# Stepwise mutation of a minibinder against an archaeal DUF5615 protein

Target, a DUF5615 domain-containing protein from Archaea: MEERFLLDENVPVSIIEFLRRKGFQARRVTEAAGRGVSNGHVVDLAARSGEVILTLDSDFLIPRFNQTTKVIVVDVHPRTPPVVTQLLERYLEDCLSLLKTTKVVRVTKTGPILAENQ

Starting binder, 91 residues: NRSEAITRYMIRTLARLYNSYLEKAPANEEEDRLIRRAAEAGDEEGLIRLFEEAVKAYRRARQQGEEEGIRRQFRFMRRIYEAFMRRLEEQ

A model of the two together, with the target as the first chain:
């Protein structure tokens, strides 16, 4: 469990603590580059650092945002800290396993889903 | 629950069998048709059987060093997993 996470601006701040309790390194985009950073810049940061992007923004499912780095898109409602945390507690390891075979995983209450149509 | 256990089995199988040198395989109409037929019929056990058959075919291709077969069967496994998860979402 040596993955490092770059958390998009829209991810609840408490998720950083959750990931750190699980033994992962995690930082927020706002800490690395400030507020209002474009999705393309987030991708560039993660690709240069070898980090996995964690985001609630489904725009990261668009191919140009997941060619050079790995992405987990959390697709759950409501997007409150307890709900997001519970989902990741249940499925984060499964997401990481799938990321060995793909660049992007969308995780829902049903489970992790491959975002590619191949 | 049973669906979650099957999901994890498929995920772990994909992760275990993945080779970093695998390239994307082209679409295979016959395989895609088999998946659609099982999925449209609501045949969960059929999807599981297709997955197990793909694993066996993958292992045979690997034993024989047949790279195209390896890529094709891995794609087939991934497509079955996608269909399985899509069915669960629709429920």
């Amino acid at each position: 469990m040596e993955e490092r996470f770059l958390l998009d601006e829209n991810v609840p701040v408490s998720i950083i603590e959750f990931l750190r309790r699980k033994g992962f390194q995690a930082r927020r985009v706002t800490e690395a580059a400030g507020r209002g950073v474009s999705n393309g810049h987030v991708v560039d940061l993660a690709a240069r650092s070898g980090e996995v992007i964690l985001t609630l923004d489904s725009d990261f499912l668009i191919p140009r945002f997941n060619q050079t780095t790995k992405v987990i898109v959390v697709d759950v409602h409501p997007r409150t800290p307890p709900v997001v945390t519970q989902l990741l507690e249940r499925y984060l390891e499964d997401c990481l396993s799938l990321l060995k075979t793909t660049k992007v995983v969308r995780v829902t209450k049903t489970g992790p889903i491959l975002a590619e149509n191949q | 629950n049973r669906s979650e256990a099957i999901t994890r089995y498929m995920i772990r199988t994909l992760a275990r069998l993945y080779n970093s040198y695998l390239e994307k395989a082209p679409a295979n109409e016959e395989e895609d048709r088999l998946i659609r037929r099982a999925a449209e019929a609501g045949d969960e056990e059929g999807l599981i059987r297709l997955f197990e058959e793909a694993v066996k075919a993958y292992r045979r291709a690997r034993q024989q060093g047949e790279e195209e077969g390896i890529r094709r069967q891995f794609r087939f496994m991934r497509r079955i997993y996608e269909a399985f998860m899509r069915r669960l979402e629709e429920q």

The site spanned two neighbouring surfaces of the target. Binder helix 1 lay along the target's helical stretch from Arg90 to Thr101, while binder helix 4 covered the strands and turn from Arg106 to Leu114 and reached the tail at Glu116 and Gln118. All structures and effects on binding were computed rather than measured. Each step was compared with the parent sequence, meaning the best design up to that point.

## 1. Glu4Arg/Ala27Gln

Predicted binding was essentially unchanged, and the parent sequence was kept. On helix 1, Glu4 had formed a salt bridge with target Arg90. Arginine brought a like charge close but hydrogen-bonded to the Arg90 backbone, perhaps compensating. Loop position 27 made no stable target contact.

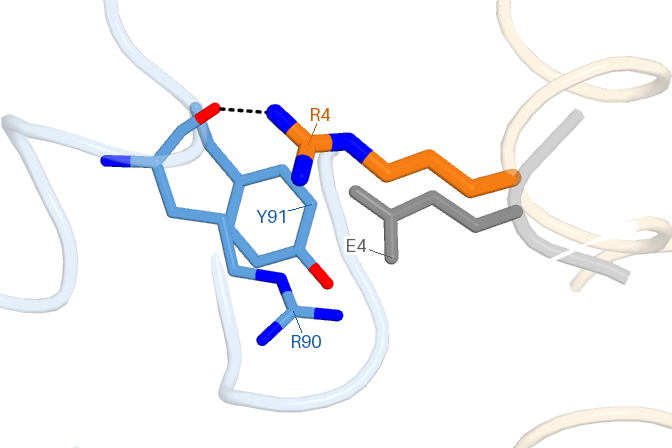
Glu4Arg beside target Arg90 and Tyr91, with the old side chain gray, the new one orange and target residues blue. Dashes in these pictures mark polar contacts in a single prediction; the text follows the consensus of the predictions, so the two can differ.

## 2. Ala15Tyr/Arg75Ser

The pair gave a large predicted loss and was discarded. Ala15 on helix 1 had rested against target Ser97, whereas binder Arg75 on helix 4 only grazed target Gln118. The mutant could not be docked reliably, so crowding by the tyrosine ring remained a conjecture.

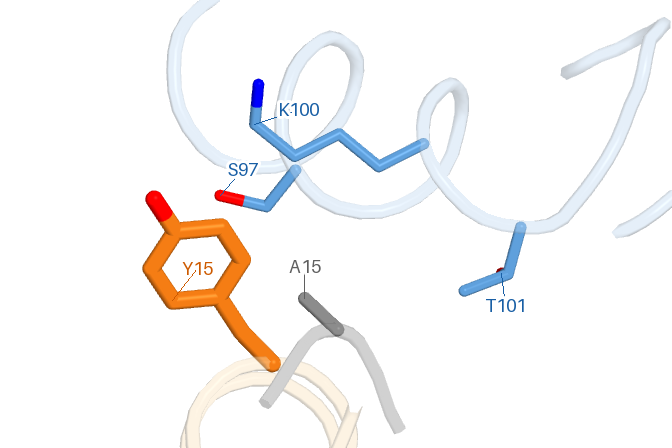
Ala15Tyr with target Ser97, Lys100 and Thr101.

## 3. Ala25Trp/Arg78Lys

No real change in binding was predicted, so the parent sequence stood. On helix 4, Lys78 exchanged arginine's salt bridge with target Glu116 for a hydrogen bond to the target's Thr101 backbone and packing against its Leu114. Loop position 25 stayed clear of the interface.

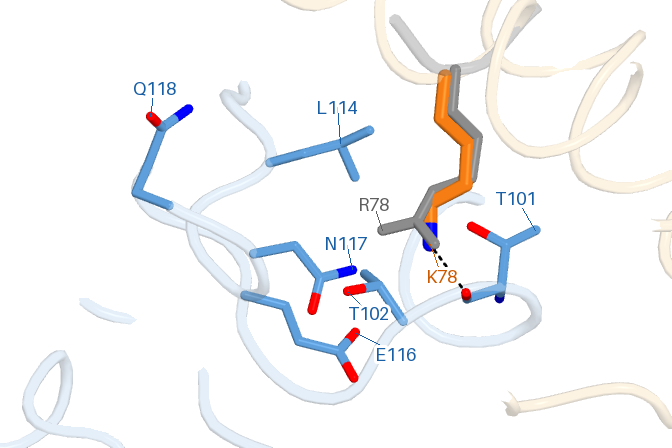
Arg78Lys among target Thr101, Leu114 and Glu116.

## 4. Arg75Lys/Tyr81Val

This variant was predicted to bind far more weakly and was dropped. Tyr81 on helix 4 had lain against target Leu98 and Leu114 while hydrogen-bonding to the target's Pro112 backbone. Valine lacks both that reach and the hydroxyl, making it a likelier cause than the conservative, peripheral Arg75Lys, although no dependable pose emerged.

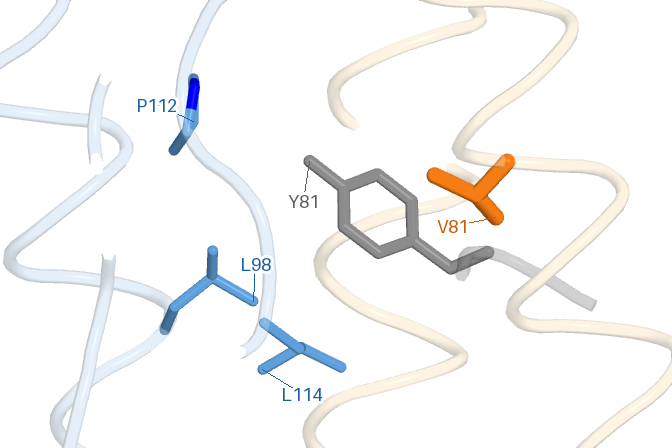
Tyr81Val with target Leu98, Pro112 and Leu114.

## 5. Tyr18Phe/Arg79Lys

The predicted effect was neutral, and neither mutation was retained. At the end of helix 1, Phe18 met target Lys100 and Thr101 as tyrosine had, suggesting that the hydroxyl was dispensable. Lys79 on helix 4 lost contact with target Gln118, and binder Arg78 lost its salt bridge.

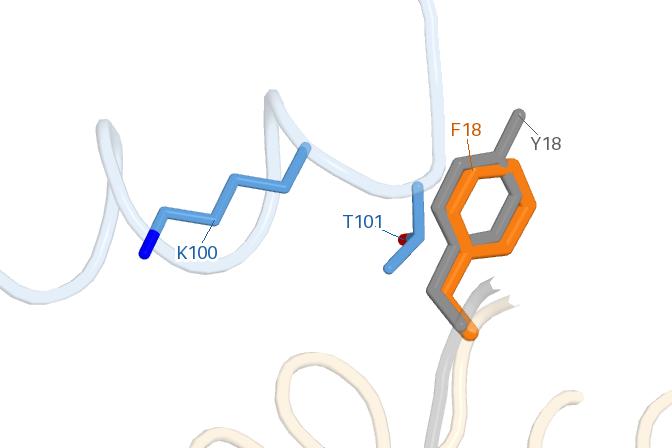
Tyr18Phe beside target Lys100 and Thr101.

## 6. Tyr18Trp/Leu88Arg

These mutations were expected neither to help nor to hurt and were set aside. Trp18 preserved the earlier packing and added a hydrogen bond to the backbone of target Lys100. On helix 4, Arg88 replaced leucine's packing on target Thr110 with a bond to its backbone.

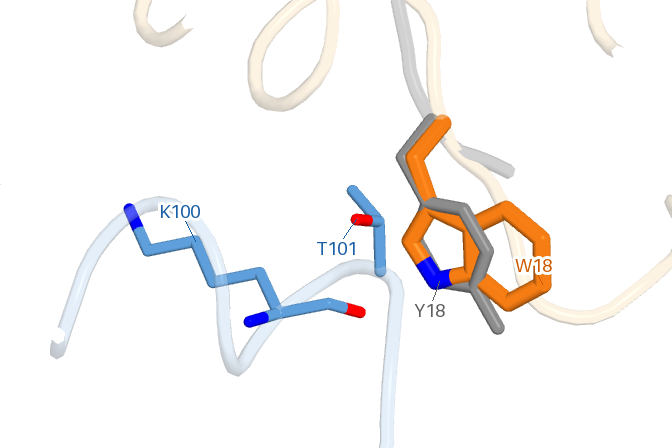
Tyr18Trp beside target Lys100 and Thr101.

## 7. Tyr18Asn/Glu82Asn

The variant was predicted to bind more tightly and became the parent sequence. Asn18 touched target Thr101 but no longer Lys100. On helix 4, Asn82 kept glutamate's packing against target Leu114 and also hydrogen-bonded to its backbone. A neutral amide can both donate and accept hydrogen bonds, which may suit this strand, but the two mutations were not tested separately.

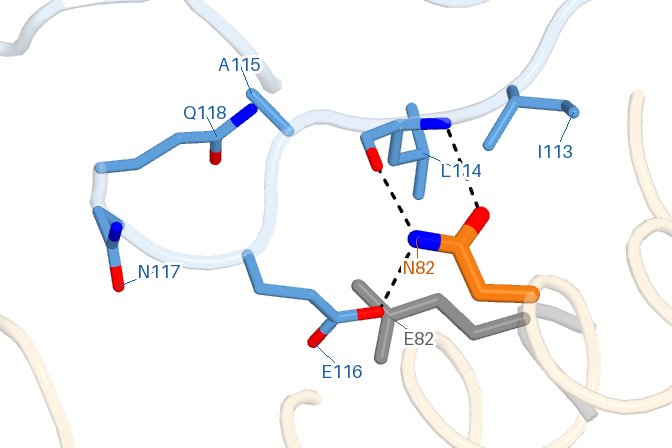
Glu82Asn along target Ile113 to Gln118.

## 8. Ser3Gln/Asn18Ala

A further gain was predicted, and both mutations were carried forward. Ala18 regained contact with target Lys100 while keeping Thr101, so a methyl group evidently sufficed to reach both. A snug fit or alanine's preference for helices may have contributed. Position 3 on helix 1 made no steady contact, though an indirect effect remained possible.

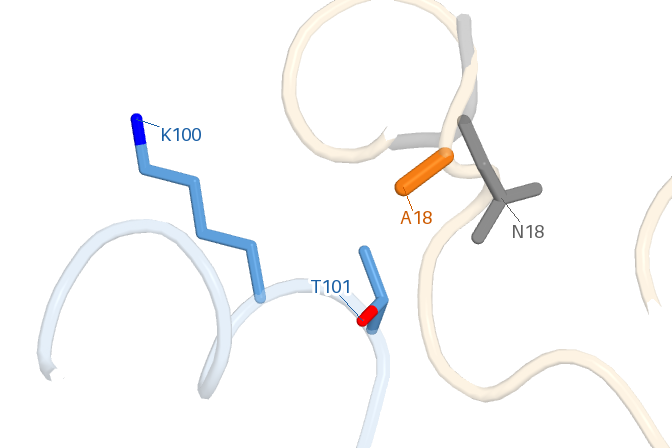
Asn18Ala beside target Lys100 and Thr101.

## 9. Leu14Phe/Glu89Asp

The combination was expected to hurt considerably and was rejected. Near the end of helix 4, the shorter Asp89 lost glutamate's salt bridge with target Arg106 and hydrogen-bonded to target Thr108 and Thr110 instead. Phe14 on helix 1 pressed against target Leu98, which leucine had only brushed. Either the lost charge pair or the added bulk could have been responsible.

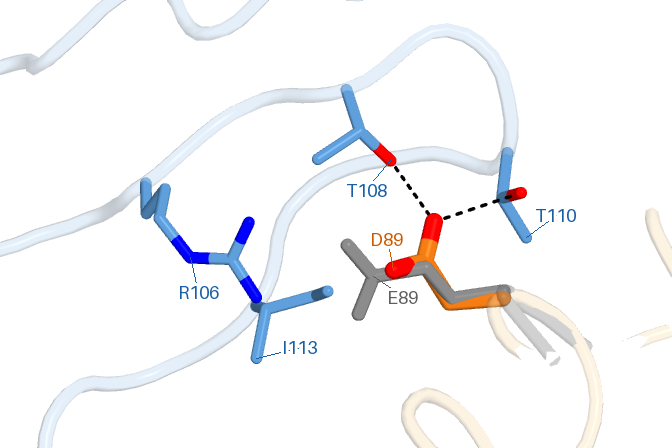
Glu89Asp with target Arg106, Thr108, Thr110 and Ile113.

## 10. Ile11Ser/Met85Ile

These mutations were predicted to impair binding and were not kept. On helix 1, Ser11 retained isoleucine's contacts with target Asp94 and Leu98 and added a hydrogen bond to Asp94, but offered less nonpolar surface. On helix 4, Ile85 touched target Ile113 as well as methionine's partner, Gly111. Its branched shape may have fitted less well.

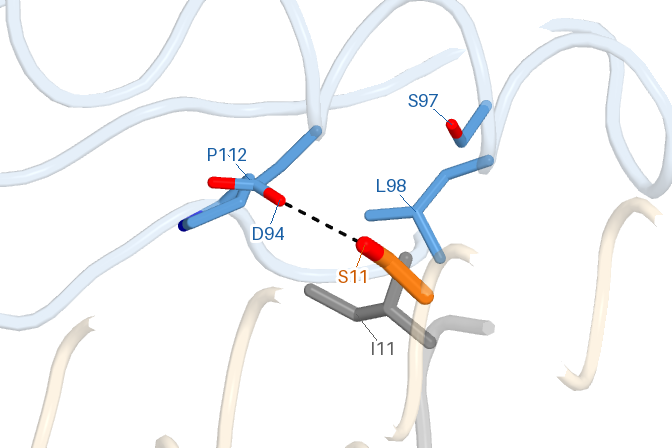
Ile11Ser among target Asp94, Ser97, Leu98 and Pro112.

## 11. Glu4Trp/Asn82Leu

A large predicted loss left the parent sequence in place. Tryptophan could not reproduce the salt bridge with target Arg90, nor leucine the side-chain hydrogen bond to the backbone of target Leu114. Because step 1 had tolerated losing that bridge, Leu82 or the bulk of Trp4 seemed the likelier cause, but the binding mode was too uncertain to tell.

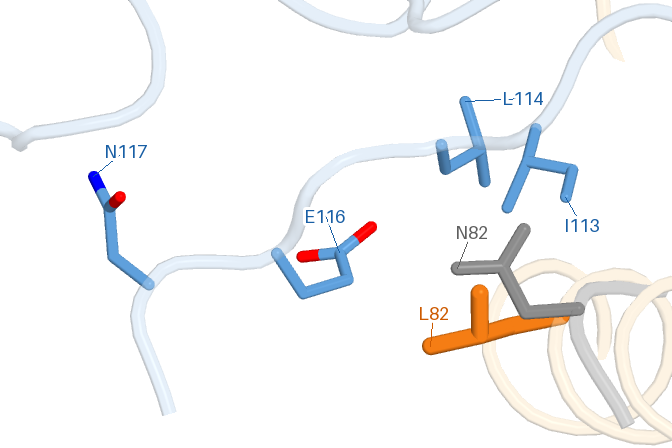
Asn82Leu near target Ile113, Leu114 and Glu116.

## 12. Asn19Pro/Met85Leu

Weaker binding was predicted, and the variant was abandoned. Leu85 sat against target Ile113 instead of Gly111, and binder Glu89 lost its salt bridge with target Arg106. Loop position 19 did not engage the target, although proline could have constrained the backbone after helix 1.

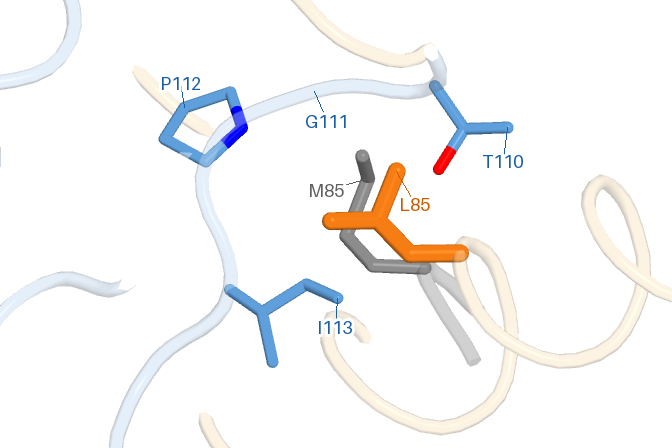
Met85Leu beside target Thr110 to Ile113.

## 13. Arg78Gln/Glu89Tyr

Predicted binding held roughly level, and the parent sequence was retained. Gln78 gave up the salt bridge with target Glu116 but kept packing on Leu114 and hydrogen-bonded to both the backbone and side chain of target Thr101. Tyr89 lay against target Thr108, losing the attraction to Arg106 but also the repulsion from target Asp75. These exchanges may have balanced.

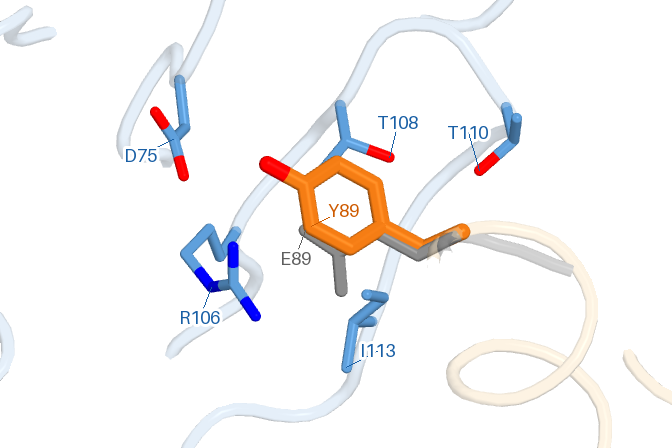
Glu89Tyr with target Asp75, Arg106, Thr108 and Ile113.

## 14. Ala18Lys/Tyr81Trp

The pair was predicted to impair binding severely and went no further. Trp81 kept the hydrogen bond to target Pro112 but lost contact with Leu98. Lys18 scarcely reached target Thr101 and placed a positive charge in the region of target Lys100. Binder Arg8 and Glu89 also lost contacts, suggesting a wider shift in docking.

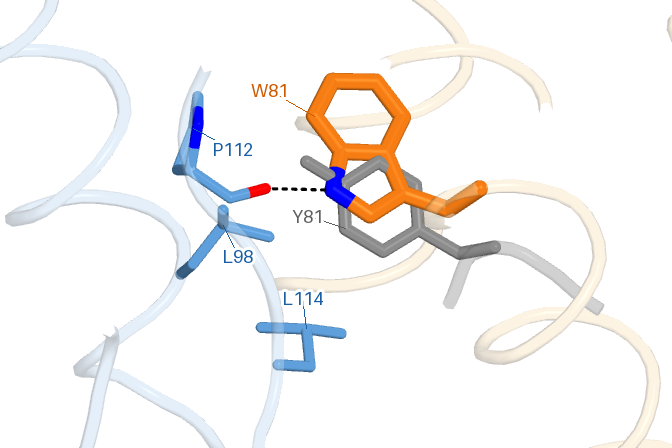
Tyr81Trp with target Leu98, Pro112 and Leu114.

## 15. Ile6Val/Phe74Leu

This pair was expected to help and was adopted into the parent sequence. Phe74 on helix 4 had touched target Thr101, whereas Leu74 made no steady contact, and neither did position 6 on helix 1. Binder Leu22 and Arg78 now packed on and hydrogen-bonded to Thr101, respectively, and binder Ser20 paired backbone to backbone with target Lys100. Removing the ring may have let these neighbours settle closer.

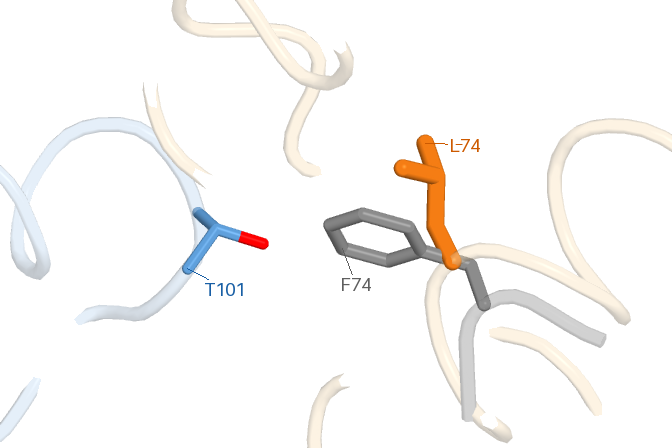
Phe74Leu near target Thr101.

## 16. Lys24Pro/Phe84Tyr

Little difference in binding was predicted, and both mutations were left behind. In the loop, Pro24 widened lysine's contact with target Gln118 to include Glu116 and Asn117, while position 84 on helix 4 stayed off the interface. Binder Ser20 and Tyr21 gained hydrogen bonds, possibly offset by Leu22 and Arg78 no longer packing on target Thr101.

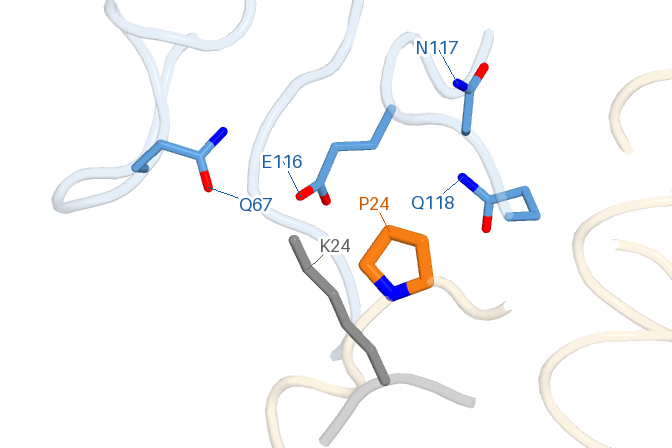
Lys24Pro near target Gln67 and Glu116 to Gln118.

## 17. Met85Trp/Arg86Trp

The result was a predicted loss, so the parent sequence stayed. Trp85 extended methionine's coverage of target Thr110 and Gly111 to Pro112 and Ile113, hydrogen-bonding to the Pro112 backbone. Trp86 removed a positive charge near target Arg106 and touched Ile113. However, binder Glu89 lost its salt bridge, hinting that the two large rings disturbed the end of helix 4.

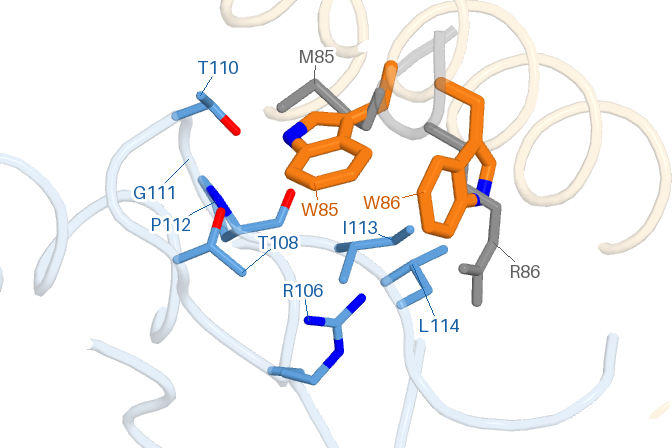
Met85Trp/Arg86Trp against target Arg106 and Thr110 to Leu114.

## 18. Arg78Tyr/Glu89Met

Much weaker binding was predicted, and the variant was rejected. Tyr78 still touched target Leu114 but lost Thr101, and the backbone bond from binder Ser20 to target Lys100 disappeared. Met89 packed on target Thr110 and Ile113 without pairing with Arg106. Unlike step 13, this variant lost the salt bridge with no new hydrogen bonds to offset it.

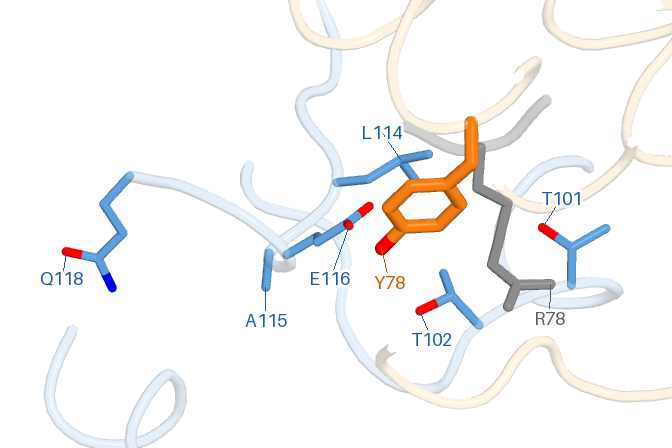
Arg78Tyr among target Thr101, Leu114 and Glu116.

## The final design and the target's preferences

The best design came from step 15 and carried Ser3Gln/Ile6Val/Tyr18Ala/Phe74Leu/Glu82Asn. It was predicted to bind far more tightly than the starting binder, with a confidently modelled interface.

Final binder: NRQEAVTRYMIRTLARLANSYLEKAPANEEEDRLIRRAAEAGDEEGLIRLFEEAVKAYRRARQQGEEEGIRRQLRFMRRIYNAFMRRLEEQ

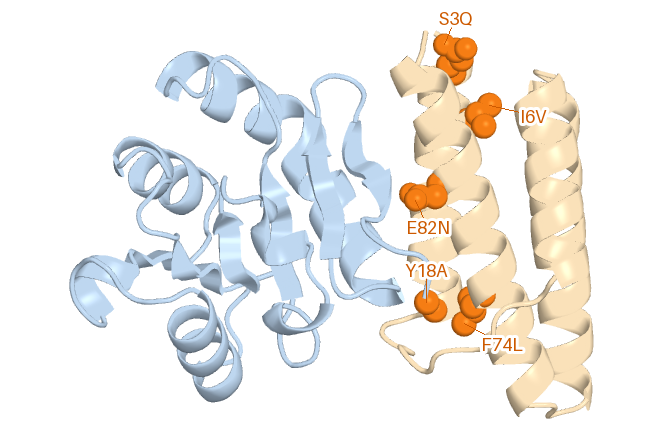
The final complex, with the target pale blue, the binder pale orange and side chains that differ from the start as orange spheres.

Because mutations came in pairs, preferences at single positions remained inferences. The predictions favored a nonpolar core of binder Ile11 and Tyr81 around target Leu98, with the tyrosine also reaching Leu114 and the Pro112 backbone. They favored flexible, unbranched Met85 over target Gly111, and small residues at positions 15 and 18, facing target Ser97 and Thr101. A smaller residue at position 74 accompanied closer contact between the binder's loop and target Lys100 and Thr101.

Around this core, the predictions favored an amide at position 82 for the backbone of target Leu114 and a flexible hydrogen-bond donor at position 78 for target Thr101. Binder Arg8 paired with target Asp94, Glu4 with Arg90 and Glu89 with Arg106, although the last two bridges could be traded for other contacts.

The predictions argued against variants that replaced Tyr81 or Met85, shrank Ile11, enlarged Leu14 or Ala15, put lysine at position 18, or substituted hydrophobic side chains for the hydrogen-bonding ones at positions 78 and 82. Adding contacts through bulk alone was not favored.